# Minibinder edits against the AbiEii toxin

The target was the nucleotidyl transferase AbiEii toxin (type IV TA system) from Pseudonocardiaceae.

Target sequence: MVDHEVRRIGALDPRDQRTFEIKVAGPAALLVSKIVKIAERREQPHRLKPKDGLDVLRLLRAIDTAPLASSLARVAEDELPSTVVAGAVEDLRGLAGGPEELLPRLAAEAEMGFSDPDEIKMSVVVLVEDLLQEFDGLRRR

Starting binder: SESLYDAKLRLLAWLRDTEDRLEEGDPEAAYEVMSLRGFTFRVVSEDNVNVTANLPGEGPMTFRLSVEEARFFIATL

Here is the predicted structure of the unmutated complex.
């Protein structure tokens, strides 16, 4: 199971017809990227984007918890610096440690008018708790 | 000397700090470049990174990535 896709990207200069293959992040790498972004901006509220919180919730809903936790552990070993992944995991614990923490609040704000905000907040907390429990279980081995 | 792992960490931190500086209104941040393994990176605006590949035997090629794409590209170099 690979946590990336390969994509061809064209040159910025339209006169240059060359392309370059790049790896595009899979769900675990994308999750890490979103958490790093939110954590960096937590002291700068005007730069926080509720959509980033909703994107995290969508990732957590779209992917079964155990496979996502396994992919997260593998990304730390193969595709991202292990300290970046570890830092993102520790930030995630704080960002989603309760329904009034930053991550649940951002997701609920992004869904305002479409969903019950308390249900959104609890969904984030529960799914993160499940993910962290699975991830921590893999590390204890 | 600096390991590849440490160079990646430094470049990732630089990428984050540079985007932050641009958002805070520091236009000089857009002139800074960093290089790793034949690629030169420049954050040109929020969520836009120019990457220049210095390919052997060919002229340089520049392509544009989002910050998220650039972070993953750097991590997998």
């Amino acid at each position: 199971m690979v946590d990336h896709e390969v994509r061809r990207i064209g040159a910025l200069d339209p006169r240059d017809q060359r392309t370059f293959e790049i790896k595009v992040a899979g769900p675990a790498a994308l999750l890490v990227s979103k958490i790093v972004k939110i954590a960096e901006r937590r002291e700068q509220p005007h730069r926080l984007k509720p959509k980033d919180g909703l994107d995290v919730l969508r990732l957590l809903r779209a992917i079964d918890t155990a496979p996502l936790a396994s992919s997260l552990a593998r990304v730390a070993e193969d595709e991202l610096p292990s300290t970046v992944v570890a830092g993102a995991v520790e930030d995630l614990r704080g960002l989603a440690g309760g329904p009034e923490e930053l991550l649940p609040r951002l997701a609920a704000e992004a869904e305002m008018g479409f969903s019950d905000p308390d249900e959104i907040k609890m969904s984030v907390v529960v799914l993160v708790e499940d993910l962290l429990q699975e991830f921590d279980g893999l590390r204890r081995r | 000397s600096e390991s590849l792992y440490d160079a990646k960490l430094r470049l990732l931190a630089w990428l984050r700090d540079t985007e932050d500086r641009l958002e805070e209104g520091d236009p000089e941040a857009a002139y800074e470049v960093m290089s790793l393994r034949g690629f030169t990176f420049r954050v040109v605006s929020e969520d836009n990174v120019n990457v220049t590949a210095n390919l052997p035997g060919e002229g340089p090629m520049t392509f544009r990535l989002s910050v998220e794409e650039a972070r993953f590209f750097i991590a997998t170099l």

All structures were modelled, and effects on binding were predicted from them rather than measured.

## G59->P

Binder loop residue G59 made a backbone hydrogen bond to target R18. The proline mutant ranked about level with the starting design, which remained the running best. P59 kept the bond and binder A53 gained contact with target F20, so the loop apparently tolerated a stiffer residue.

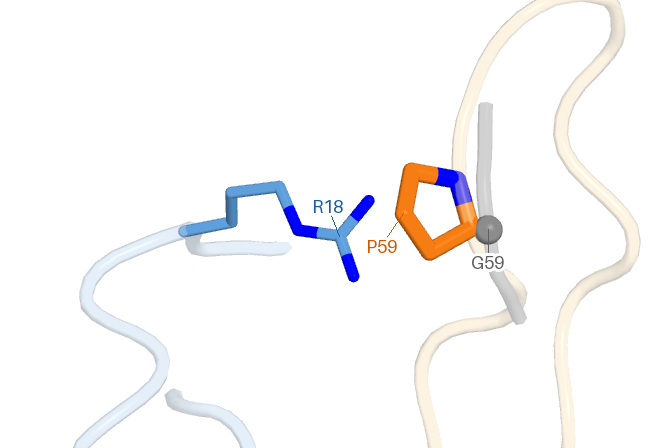
G59->P beside target R18, with the old side chain gray, the new one orange and target residues blue. In every panel, a dashed line is a polar contact in that particular model; only those that persist from model to model count as bonds in the text.

## D20->N and Y31->R

In the binder's first helix, D20 formed a salt bridge with target R47, while Y31, in the second, had no stable target contact. The mutant was predicted to bind better and became the running best. N20 hydrogen-bonded to R47, and R31 found no partner. Binder E19 and R71 gained salt bridges to target R41 and E40, respectively, and binder F72 met target L80. These additions may explain the gain, though neither edit was tested alone.

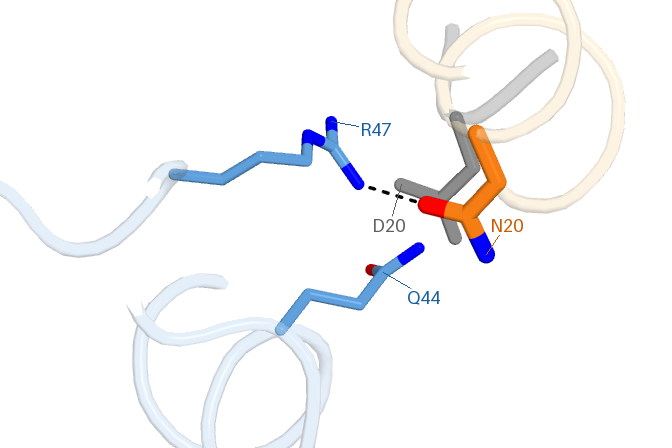
D20->N with target Q44 and R47.

## Y5->F and E68->M

Binder Y5, in the first helix, rested on target P81 and hydrogen-bonded to T83. Binder E68, in the third, formed a salt bridge with target K34. The mutant ranked far worse and was dropped. It could not be placed reliably on the target, leaving its contacts unknown. Losing the hydroxyl, the negative charge or both may have been responsible.

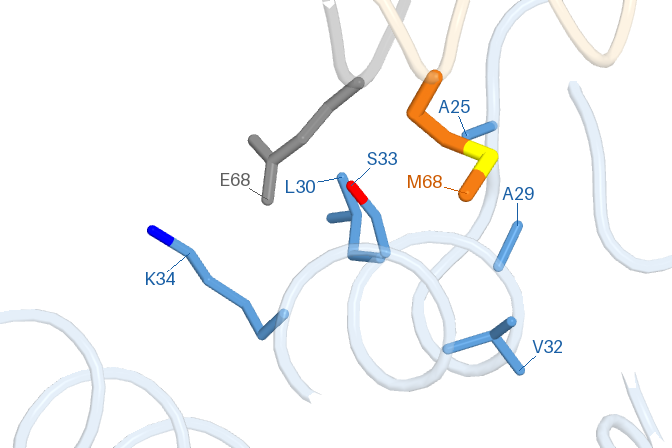
E68->M with target L30, S33, K34 and their neighbours.

## Y5->R and A75->L

Binder Y5 contacted target P81 and T83, while A75, in the binder's third helix, touched target L80. Together the edits left predicted affinity about unchanged, and neither was kept. R5 preserved both the packing and the hydrogen bond, apparently standing in for tyrosine, and L75 reached target P81 as well as L80.

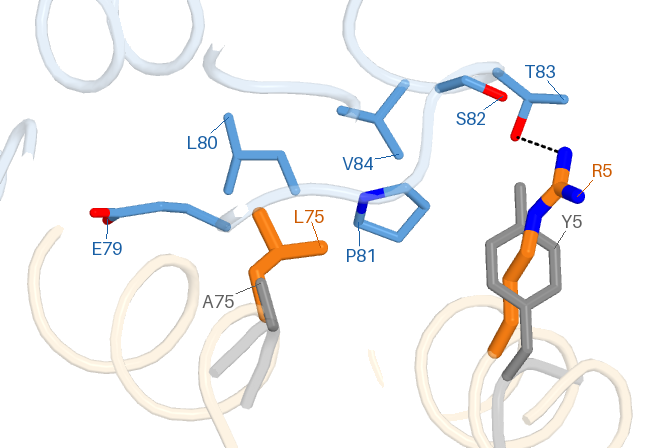
Y5->R and A75->L along target residues E79 to V84.

## N20->D and M61->F

Binder N20 hydrogen-bonded to target R47, and binder strand residue M61 lay against target G10, A11, R18, T19 and F20. The mutant was inferior by the score and was set aside. D20 formed salt bridges with target R41 and R47, and F61 added target D16 to its contacts. However, binder E19 lost its bridge to R41 and binder E58 stopped packing against R18, so the new contacts may have displaced more useful ones.

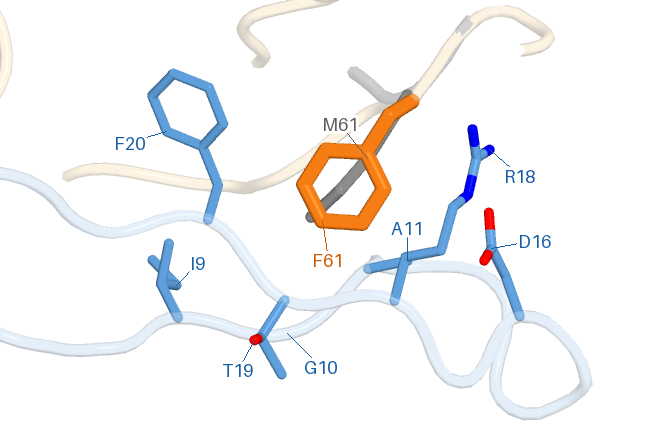
M61->F among target G10, A11, D16, R18 and F20.

## L12->M and E68->D

Binder L12, in the first helix, grazed target P81 and V84, while binder E68 paired with target K34. The edits were expected to reduce affinity and were discarded. M12 settled against P81, and D68 kept the K34 bridge while hydrogen-bonding to target S33. Elsewhere, binder R16 replaced R71 as the partner of target E40, binder E46 lost target R41, and binder F72 lost target L80. Either edit could have shifted the helices unfavourably.

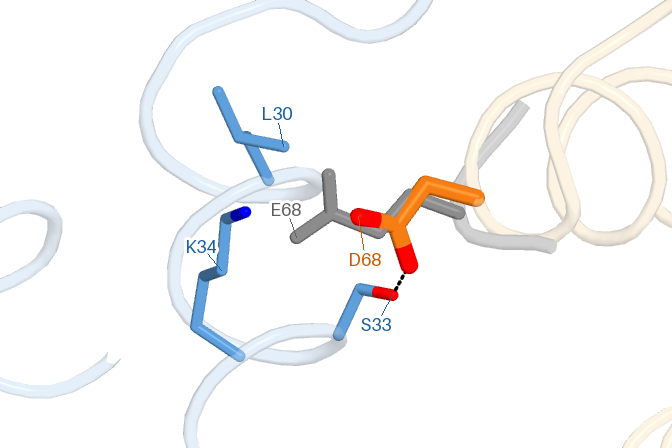
E68->D with target L30, S33 and K34.

## E23->D and R71->W

E23, in the binder's first helix, touched target H46 and R47, hydrogen-bonding to the histidine. Binder R71, in the third, formed a salt bridge with target E40. The mutant ranked better, and both edits were carried forward. D23 made a salt bridge with R47, and W71 lay against target S33, L80 and V84. A large aromatic ring plausibly suited this mostly nonpolar patch, but its contribution could not be separated from that of D23.

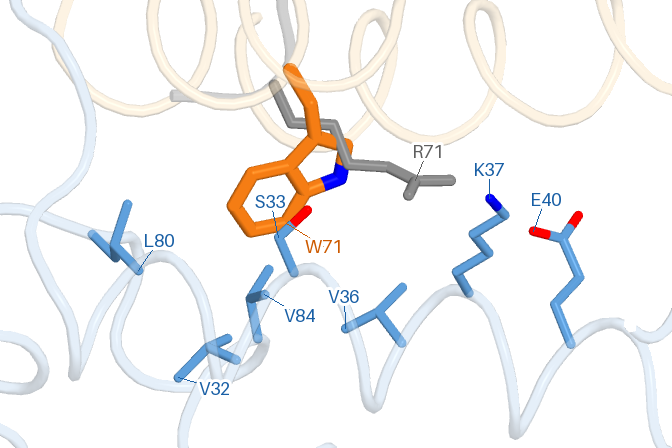
R71->W near target S33, V36, E40, L80 and V84.

## E24->D

Binder E24, also in the first helix, had no lasting contact with the target. Shortening it to aspartate was expected to enhance affinity, and this mutant became the running best. D24 formed a salt bridge with target R47, and binder N20 gained a hydrogen bond to target R41. The shorter side chain probably held its charge in a better place to meet R47.

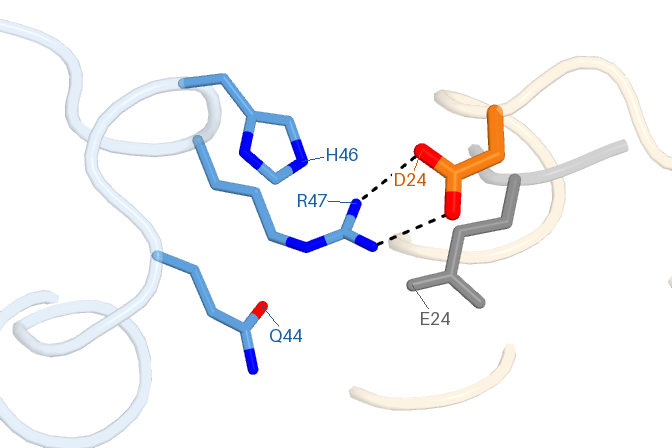
E24->D with target Q44, H46 and R47.

## E69->Q and A75->L

In the binder's third helix, E69 formed a salt bridge with target R7, and A75 only brushed target E79, L80 and P81. The mutant ranked about the same and was not adopted. Q69 kept little contact with R7, while L75 leaned on L80 and P81. Binder Y5 and L9 lost contacts with target T83 and P81, respectively, perhaps offsetting the added packing.

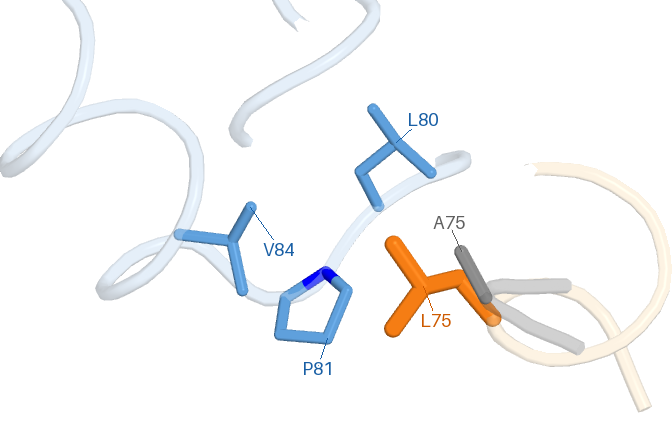
A75->L with target L80, P81 and V84.

## E69->Q

This edit alone removed the charge that paired binder E69 with target R7. Predicted binding hardly changed, and the running best stood. Q69 only skimmed R7, suggesting that the salt bridge contributed little.

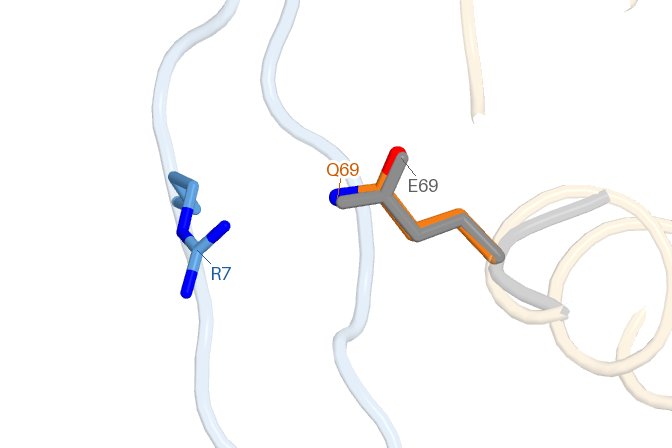
E69->Q beside target R7.

## T62->V and E69->P

Binder strand residue T62 shared a backbone hydrogen bond with target L12, and binder E69 paired with target R7. The mutant was predicted to bind worse and was dropped. V62 kept the bond and added packing against L12, whereas P69 lost R7. Since glutamine had been tolerated at 69, proline disturbing the helix seemed a likelier cause than the missing charge, although valine could also have contributed.

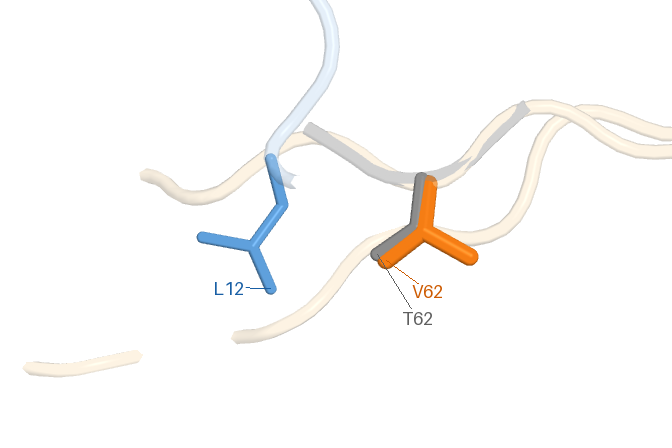
T62->V beside target L12.

## Y5->R and W71->R

Binder Y5 engaged target P81 and T83, while binder W71 covered target S33, V36, L80 and V84. The mutant was far inferior by the score and was rejected. Neither arginine held a stable target contact, and binder L9 lost P81. Each arginine had made contacts in an earlier design, so removing both rings from this patch together may have been the problem.

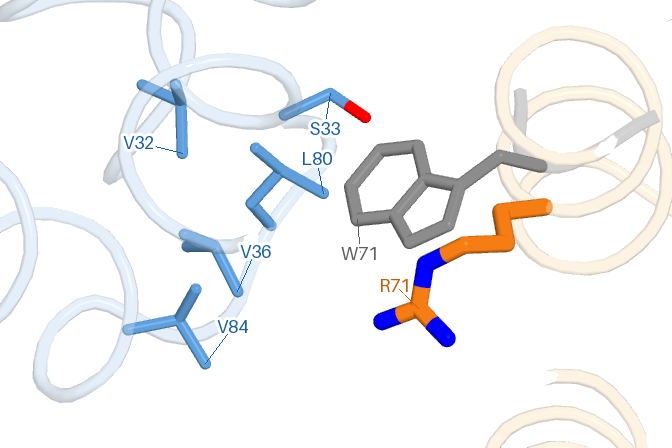
W71->R with target V32, S33, V36, L80 and V84.

## N54->F

Binder loop residue N54 had no regular partner on the target. The mutant was comparable by the score and was not kept. F54 found no partner either, presumably because it sat too far from the target.

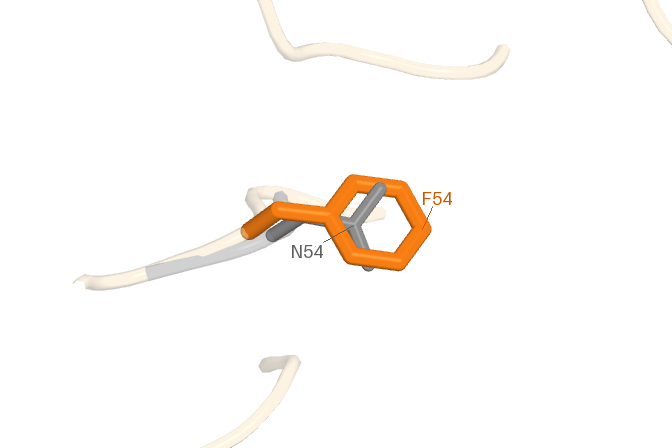
N54->F, with no target residue close enough to draw.

## E68->V

Binder E68 touched target L30 and formed a salt bridge with K34. With valine there, the design was predicted to bind far worse, so glutamate stayed. V68 still touched L30 but could not pair with K34, and binder E19 and A53 lost target R41 and F20, respectively. Alongside the methionine and aspartate mutants, this single edit suggested that the site needed a negative charge, and possibly glutamate's reach.

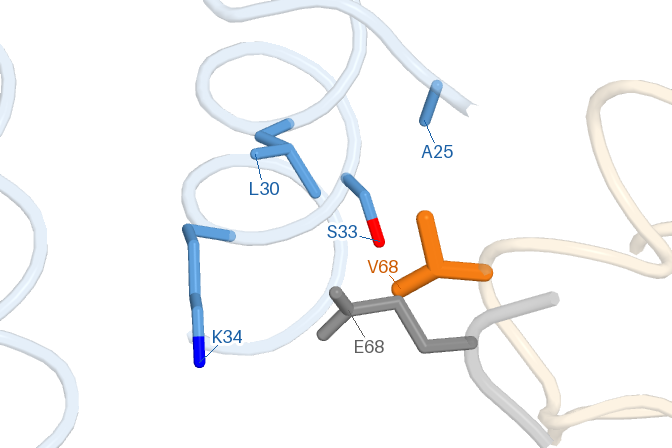
E68->V with target A25, L30, S33 and K34.

## E58->W and F73->M

Binder loop residue E58 held target R18 through a salt bridge and a backbone hydrogen bond. F73, in the binder's third helix, rested on target F20 and I22. The mutant ranked about level with the running best, which was retained. W58 traded R18 for F20, and M73 made no persistent contact. The new ring may have compensated for the lost interactions.

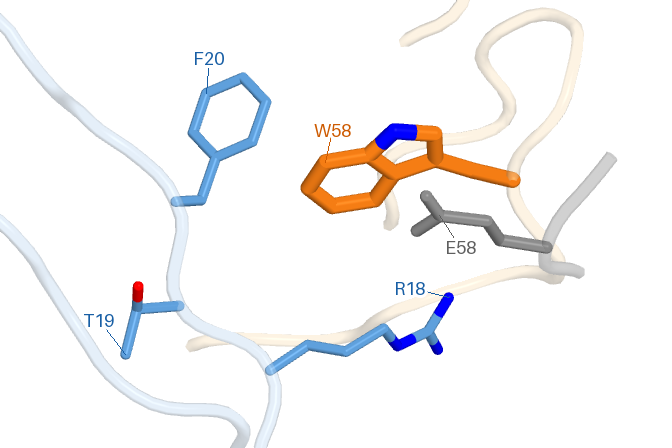
E58->W with target R18, T19 and F20.

## D24->N

Binder D24 formed a salt bridge with target R47. Its neutral counterpart, asparagine, ranked worse and was not adopted. N24 merely grazed target H46, and binder N20 lost hydrogen bonds to target R41 and R47. Because the two side chains are similar in size, the missing charge was the likely cause.

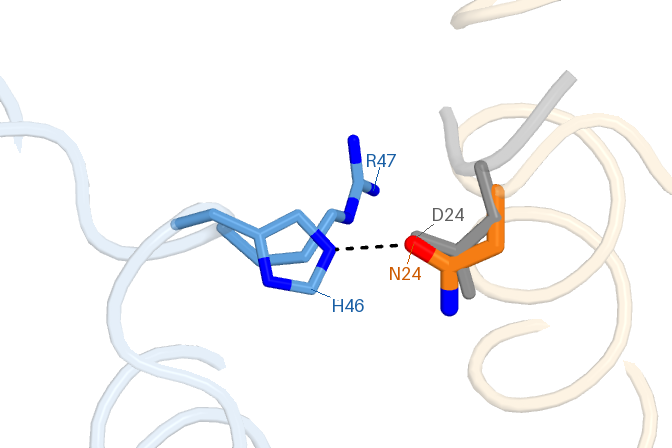
D24->N with target H46 and R47.

## R16->N and L65->Q

R16, in the binder's first helix, lay against target K37 and formed a salt bridge with E40, though close to the like-charged target R41. Binder strand residue L65 lightly touched target I9 and I22. The edits were expected to reduce affinity greatly and were discarded. N16 made only a hydrogen bond to E40, and Q65 scarcely reached I22. The lost bridge and packing, a polar group beside nonpolar residues, or both could account for the drop.

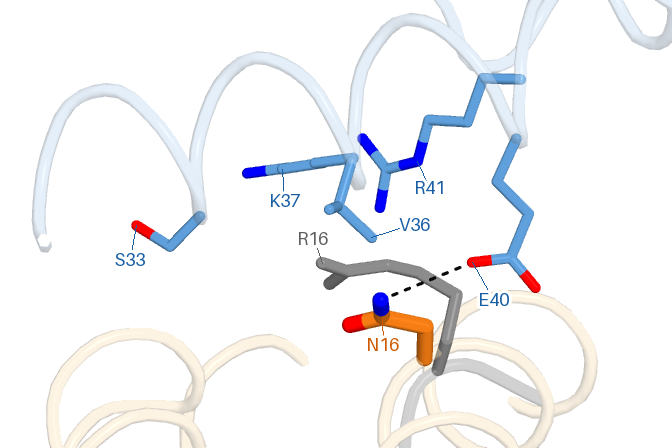
R16->N near target K37, E40 and R41.

## The final design and what the predictions favored

The overall best design carried D20->N, E23->D, E24->D, Y31->R and R71->W. It ranked far better than the start, and its interface was predicted with confidence.

Final binder: SESLYDAKLRLLAWLRDTENRLDDGDPEAAREVMSLRGFTFRVVSEDNVNVTANLPGEGPMTFRLSVEEAWFFIATL

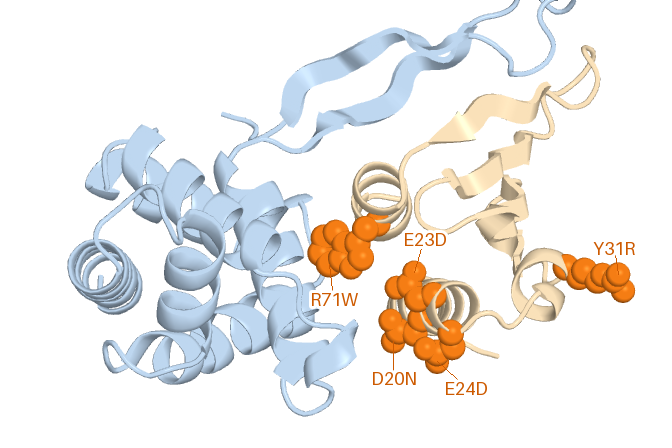
The final complex, with the target pale blue, the binder pale orange and side chains that differ from the start as orange spheres.

The predictions most clearly favored two well-placed binder acids, each supported by single edits: glutamate at 68 for target K34, and aspartate at 24 for target R47. Paired edits gave less direct support for binder R16 near target E40, N20 near target R41 and R47, and aromatic rings at binder positions 5 and 71 over the target's L80 to V84 stretch.

The modelled interface also rested on nonpolar binder residues F39, M61 and F63 around target F20, binder F72 against target K23 to A25, and the backbone bond from binder T62 to target L12, though none was tested alone.

The changes to avoid were neutralizing binder positions 24 or 68, replacing both rings with arginine, combining N16 with Q65, and probably putting proline in the third helix. Extra bulk at binder positions 54 or 75 brought no evident predicted benefit, and the charge at 69 appeared dispensable.